User: What surface of the target does this nanobody cover?

Advisor: The target is small ribosomal subunit protein bS6 from Aquificota, and the site is a face of its beta sheet with a neighbouring helix and loop. All structures and binding outcomes here are computed, with nothing measured in an assay.

User: Here are the sequences, numbered sequentially rather than by an antibody scheme.

Target: MRYYELVFVLKPTLTEEEISSKVESVQSLITSNGGEIYNFEKWGRKELAYPIQNFNSGYYFIINFKTENYELPSKLEYNLRLDEDVIRFLAFKTKPPKKEEVKEETSAEKVEAAE

Starting nanobody: QVKLQESGGGLVQPGESLTLSCAVSVRITSKNELGWYRQAPGKQREMVASIVEGIPTSYLDSVKGRFTVSRDNTKNTVKLQMNSLKPEDTAIYYCNALIVAGRELYDYWGQGTQVTVSS

This is the structural model for those sequences.
């Protein structure tokens, strides 16, 4: 089992519906190829240091997934590189998530949180 | 501040080889994607090769089998070996680093080096 993080950036000209559809497409690409998504984050609109496809900003998204299909990251990168709406992306291997950090703030007994 | 400095460009004949080198001012880690992009006149910048630890190296289809990206952690450099060069490989080649730190994505570029393959 390997854990990965994908950061990807969508064109700033997409509508909210187009963004939702594209995000679902990326998630489906992961899940259809043996990936299990366990975290998803929206980082909002951010500037790019160099314009890509004449865009100087984009919408940033983060997907954390785990898989035993070790060809999945390569397949993901290949498909994202061909996608006209994805202007930037980076996938990399990560440590397993610290699931207990989310729960440490909710019980009657408080536990010391990791940073 | 991260700085990238390319070298190794020049004018060559078709079929010849060049090695591009990029000096990186910070230590290369597993969360860094390092790569080479190119931009021909009137075209948008395109990825040529990228390398990140733990993931198979990615190449532009038209250079696959001819170009090889590598990194040297001892010298803190990234190299692009360009074999069997063709006129369509003529472009400015840029070194690029993507760095994830503290839930931010940082994007650094070198100044570029010209590669010209005579036609």

Each mutant is compared with the baseline, the best design so far. Do N96E and L105Y leave the target bound more firmly?

Advisor: No, less firmly by prediction, so both are dropped. These CDR3 edits add an acid and a bulky aromatic ring, but neither the start nor the mutant is placed reliably enough to read contacts.

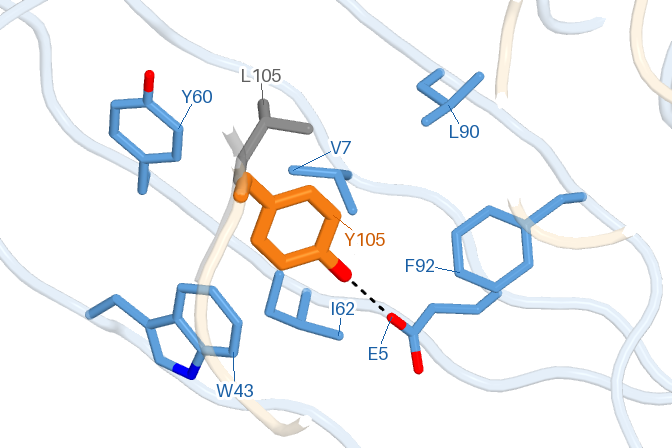
L105Y near target Val7, Tyr60 and Leu90, with the old side chain gray, the new one orange and target residues blue. Each close-up shows one of several predicted models, with close polar atoms joined by dashes; the text counts only contacts that most of the models share.

User: Is E104Q an improvement?

Advisor: Yes, a predicted improvement, and it becomes the baseline. The binder now has a credible pose, with CDR3's Gln104 hydrogen-bonding to the backbone of target Glu47. Glutamine can donate a hydrogen bond where glutamate cannot, and shedding a negative charge beside an acidic residue probably helps.

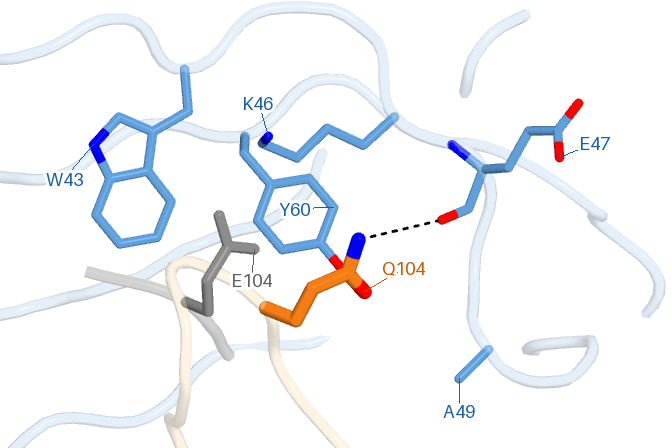
E104Q with target Lys46, Glu47 and Tyr60.

User: Does V100L reduce affinity?

Advisor: No, predicted affinity increases, and the edit stays. In CDR3, Val100 rests against target Val7, Leu90 and Phe92, while leucine keeps only Val7 and Phe92. Binder Glu33 also leaves Leu90, but binder Leu105 gains Val7 and a backbone hydrogen bond to target Tyr60. The longer side chain may seat the loop better on this hydrophobic patch.

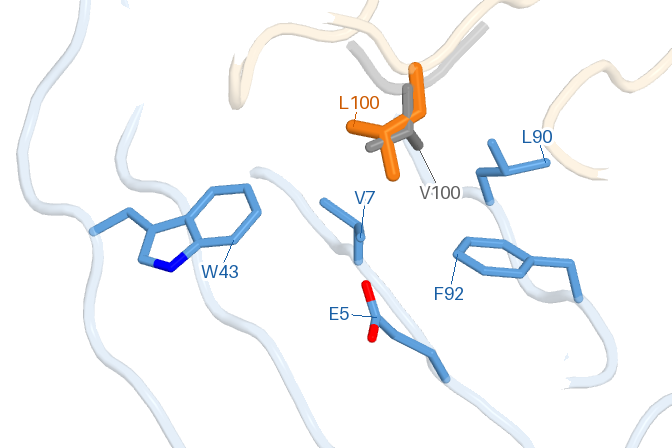
V100L with target Val7, Leu90 and Phe92.

User: Do K31R and V52S make for firmer binding?

Advisor: Yes, firmer in the model, and both carry forward. CDR1's residue 31 lies against target Phe92 either way. In CDR2, residue 52 gives up Phe92 and, as serine, only grazes target Glu77 and Ala91. Binder Glu53 gains a backbone-to-backbone hydrogen bond with target Lys93, while Leu105 loses its Tyr60 bond and Phe89 contact. A smaller residue 52 may let CDR2 approach the strand, though the edits arrive together.

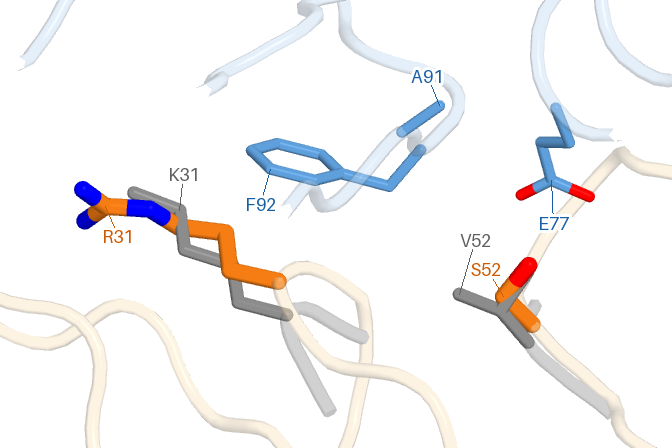
K31R and V52S with target Glu77, Ala91 and Phe92.

User: Is the L98Q and L105F mutant an improvement?

Advisor: No, it's predicted to be a large step backward. In the baseline, both CDR3 leucines press against target Arg88 and Leu90, and Leu105 also reaches Val7 and Tyr60. The mutant has no dependable pose. Added polarity at 98, added bulk at 105, or both could be responsible.

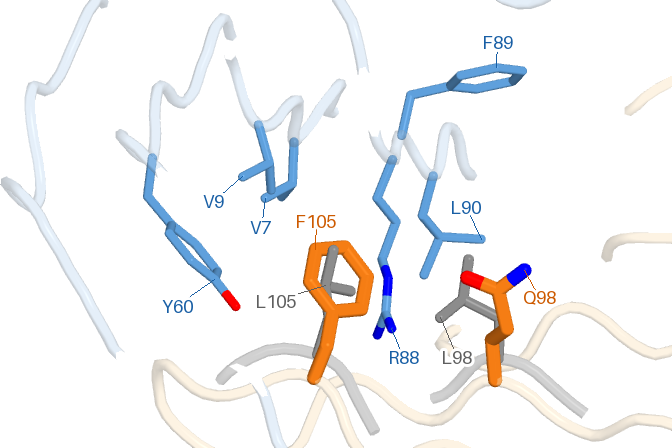
L98Q and L105F with target Val7, Tyr60, Arg88 and Leu90.

User: Do T29N and T57A lower affinity?

Advisor: No, computed affinity rises, so both join the baseline. Neither position, in CDR1 and CDR2 respectively, touches the target consistently before or after. Binder Ser52 gains a hydrogen bond to target Glu77, so any effect is presumably indirect.

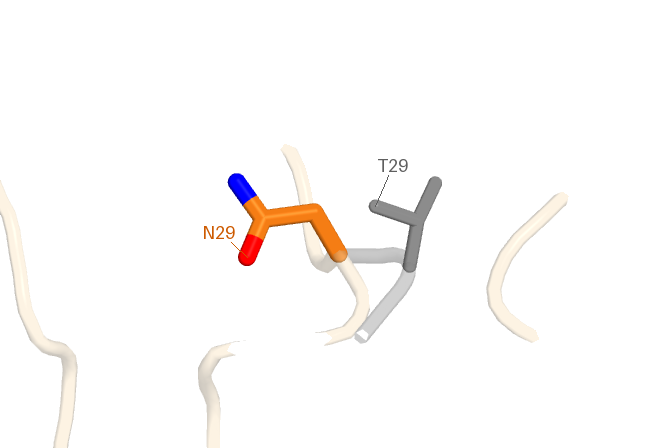
T29N, with no target residue close enough to draw.

User: Does R31K leave the target held more firmly?

Advisor: No, about as firmly by prediction, so arginine stays. Either long, basic side chain lies against target Phe92, and a new hydrogen bond from binder Asp107 to target Tyr50 brings no clear benefit. This suggests that V52S supplies the gain in the earlier pair.

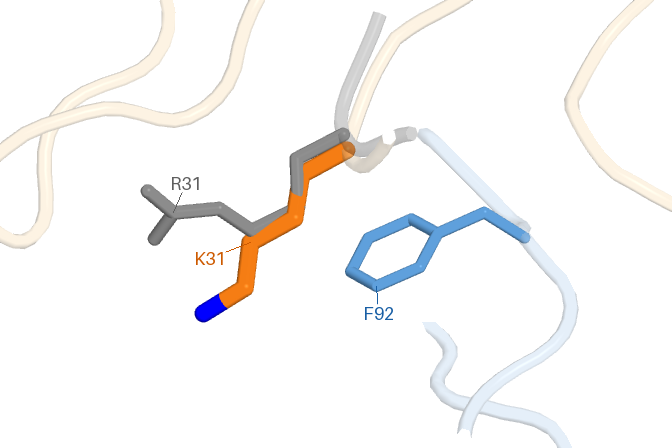
R31K with target Phe92.

User: Do E33W and S52R improve on the baseline?

Advisor: No, the model ranks them far lower. CDR1's Glu33 sits near the like charge of target Glu77, so replacing it could seem attractive. But Ser52 hydrogen-bonds to Glu77 and the Ala91 backbone, and two large side chains may not fit here. With no reliable pose for the mutant, that remains a guess.

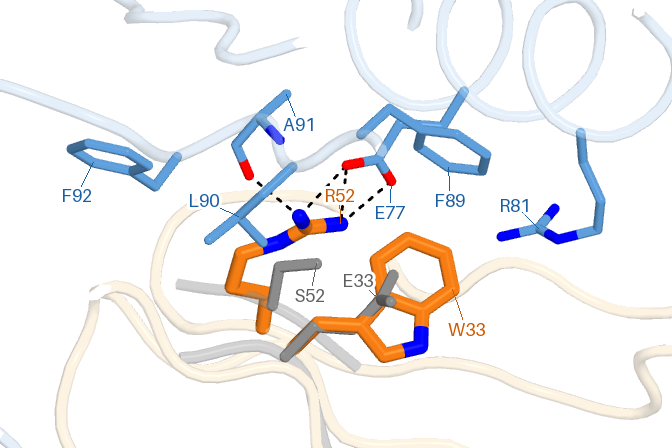
E33W and S52R with target Glu77, Arg81 and Ala91.

User: Do S58D and L98F reduce affinity?

Advisor: Yes, predicted affinity decreases. CDR2's Ser58 only brushes target Glu77 and Arg81, whereas aspartate forms a salt bridge with Arg81. Phe98 keeps leucine's contacts with Arg88 and Leu90, but the Ser52 bond to Glu77 disappears. A new salt bridge doesn't guarantee a gain, and either edit could carry the cost.

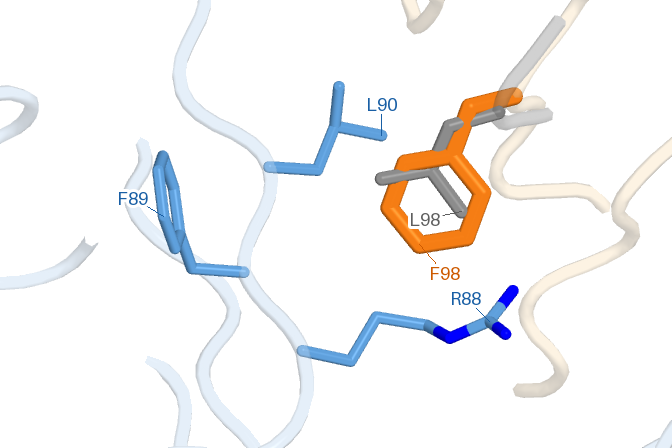
L98F with target Arg88, Phe89 and Leu90.

User: Does L105D tighten binding?

Advisor: No, modelled binding is far weaker. Aspartate makes a salt bridge with target Arg88 and a hydrogen bond to Tyr60, but gives up leucine's packing on Val7 and Leu90. Binder Arg31 and Glu33 gain contacts, while Ser52 and Ile55 lose Glu77, and Gln104 loses Glu47. The new polar bonds probably cannot repay putting a charge on a hydrophobic patch.

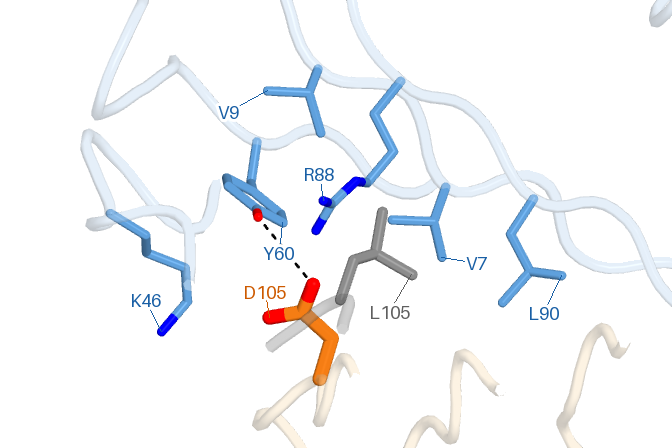
L105D with target Val7, Tyr60, Arg88 and Leu90.

User: Are E53D and Q104G an improvement?

Advisor: No, a predicted step backward. Asp53 preserves the backbone bond with target Lys93. Gly104 loses glutamine's hydrogen bonds to the Glu47 backbone and Tyr60, and merely skims target Trp43 and Tyr60. That makes Q104G the likelier cause, though it isn't tested alone.

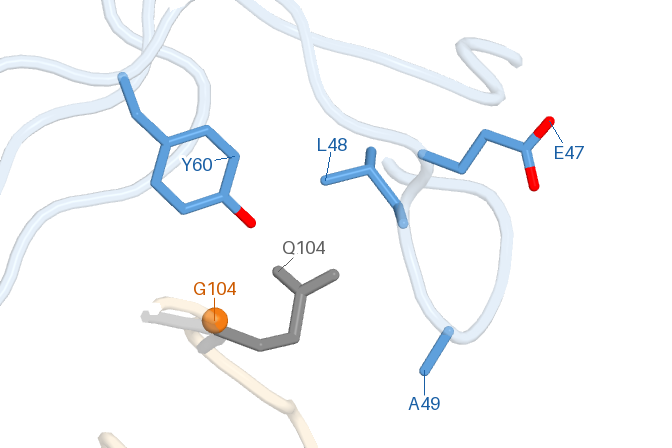
Q104G with target Glu47, Ala49 and Tyr60.

User: Does I55F cost affinity?

Advisor: Yes, computed affinity falls sharply. CDR2's Ile55 nestles between helix and sheet, against target Tyr4, Pro73, Glu77 and Ala91. Phenylalanine keeps these and adds Phe92, while Ser52 loses its Glu77 bond. The ring may be too bulky for the groove, although the contacts alone don't explain so large a drop.

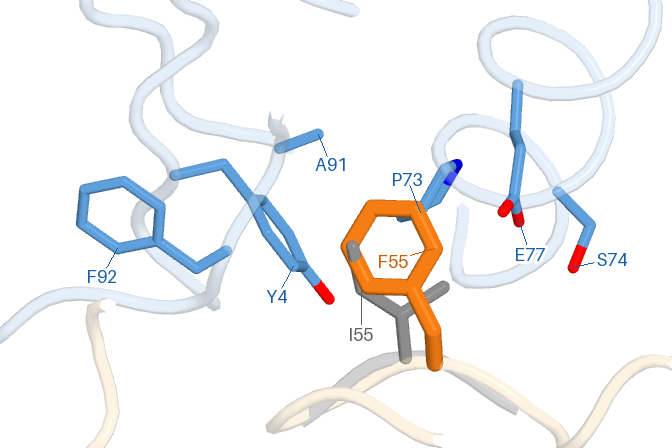
I55F with target Tyr4, Pro73, Glu77 and Ala91.

User: Do S52Y and L105V give a firmer hold?

Advisor: No, a much weaker one is predicted, and the pose shifts. Tyr52 trades serine's hydrogen bonds for packing on target Leu90 and Ala91. Val105 leaves Val7, Arg88 and Leu90 for Trp43 and Lys46, keeping Tyr60. Binder Arg31 and Glu33 form salt bridges with target Glu5 and Arg88, but Ile55 loses Glu77 and Gln104 loses Glu47. Either size change might dislodge the binder.

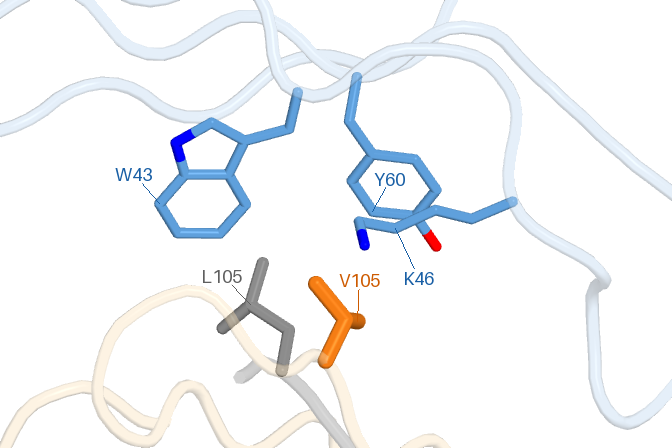
L105V with target Trp43, Lys46 and Tyr60, the old binder laid onto the new pose.

User: Is D107V an improvement?

Advisor: No, it's on par in the model, so aspartate stays. CDR3's Asp107 has only glancing contact with target Tyr50 and Arg88, while valine leans on Arg88. Leu105 regains its backbone bond to Tyr60 but loses Val7, and Leu98 loses Leu90. These changes may roughly cancel.

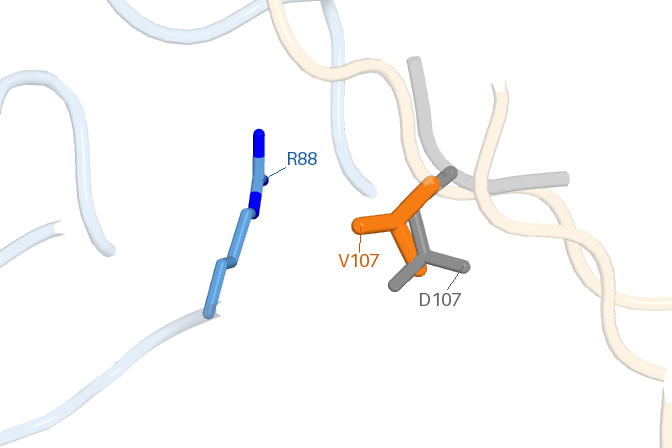
D107V with target Arg88.

User: Do G54A and L98Q reduce affinity?

Advisor: Yes, predicted affinity drops steeply. Gln98 hardly reaches target Arg88 and Leu90, which leucine packs against. In CDR2, Ala54 presses on target Lys93, which glycine only grazes. Leu105 gains Phe89, but Ser52 loses both hydrogen bonds and Glu53 its backbone bond. The added methyl may disturb CDR2, though L98Q also appears in an earlier steep drop.

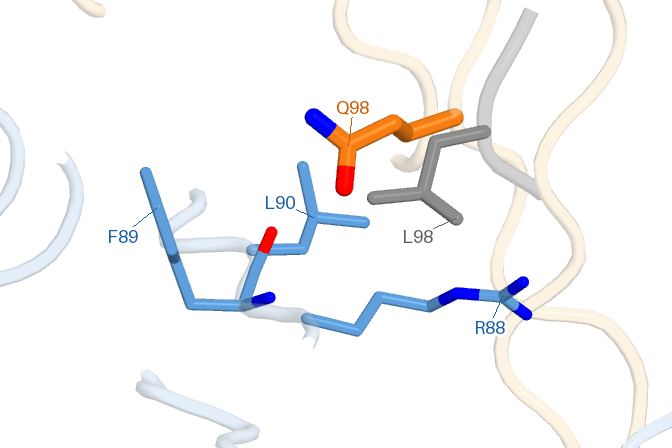
L98Q with target Arg88, Phe89 and Leu90.

User: Do N32I and G102R leave the target bound more firmly?

Advisor: Yes, more firmly by prediction, and both are kept. CDR1's residue 32 only skims target Leu90 either way, and CDR3's residue 102 goes from brushing Trp43 to no consistent contact. Leu105 gains a backbone bond to Tyr60, while Gln104 loses its Tyr60 bond and Ser52 its Glu77 bond. These contacts don't explain the gain.

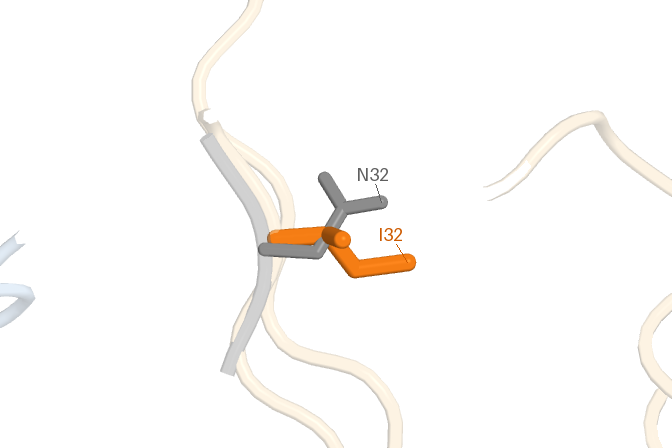
N32I, with no target residue close enough to draw.

User: Which design is best overall?

Advisor: That mutant, which has a confidently modelled interface and is predicted to bind far better than the start. It carries T29N, K31R, N32I, V52S, T57A, V100L, G102R and E104Q.

Final nanobody: QVKLQESGGGLVQPGESLTLSCAVSVRINSRIELGWYRQAPGKQREMVASISEGIPASYLDSVKGRFTVSRDNTKNTVKLQMNSLKPEDTAIYYCNALILARRQLYDYWGQGTQVTVSS

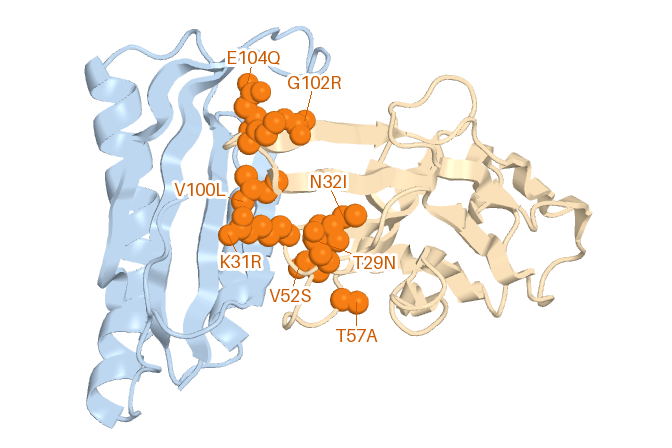
The final complex, with the target pale blue, the binder pale orange and side chains that differ from the start as orange spheres.

User: What does this target want from a binder?

Advisor: The predictions favor aliphatic side chains on its hydrophobic surface. Binder Leu100 and Leu105 cover the patch formed by target Val7, Leu90 and Phe92, Leu98 rests on Arg88, and Ile55 fills the groove beside the helix.

Around that core, they favor glutamine at binder position 104 and a small serine at 52, both bonding to target backbone, as Glu53's main chain does. Position 31 accepts arginine or lysine, and 107 aspartate or valine. Binder Arg103 forms a salt bridge with target Glu41, and Trp109 contacts Tyr50, but neither is tested.

The clearest things to avoid are aspartate at 105 and phenylalanine at 55. Bulky residues at 52, glutamine at 98, alanine at 54 and glycine at 104 also look unfavorable, though only in paired edits. The predictions do not favor trading hydrophobic packing for a salt bridge.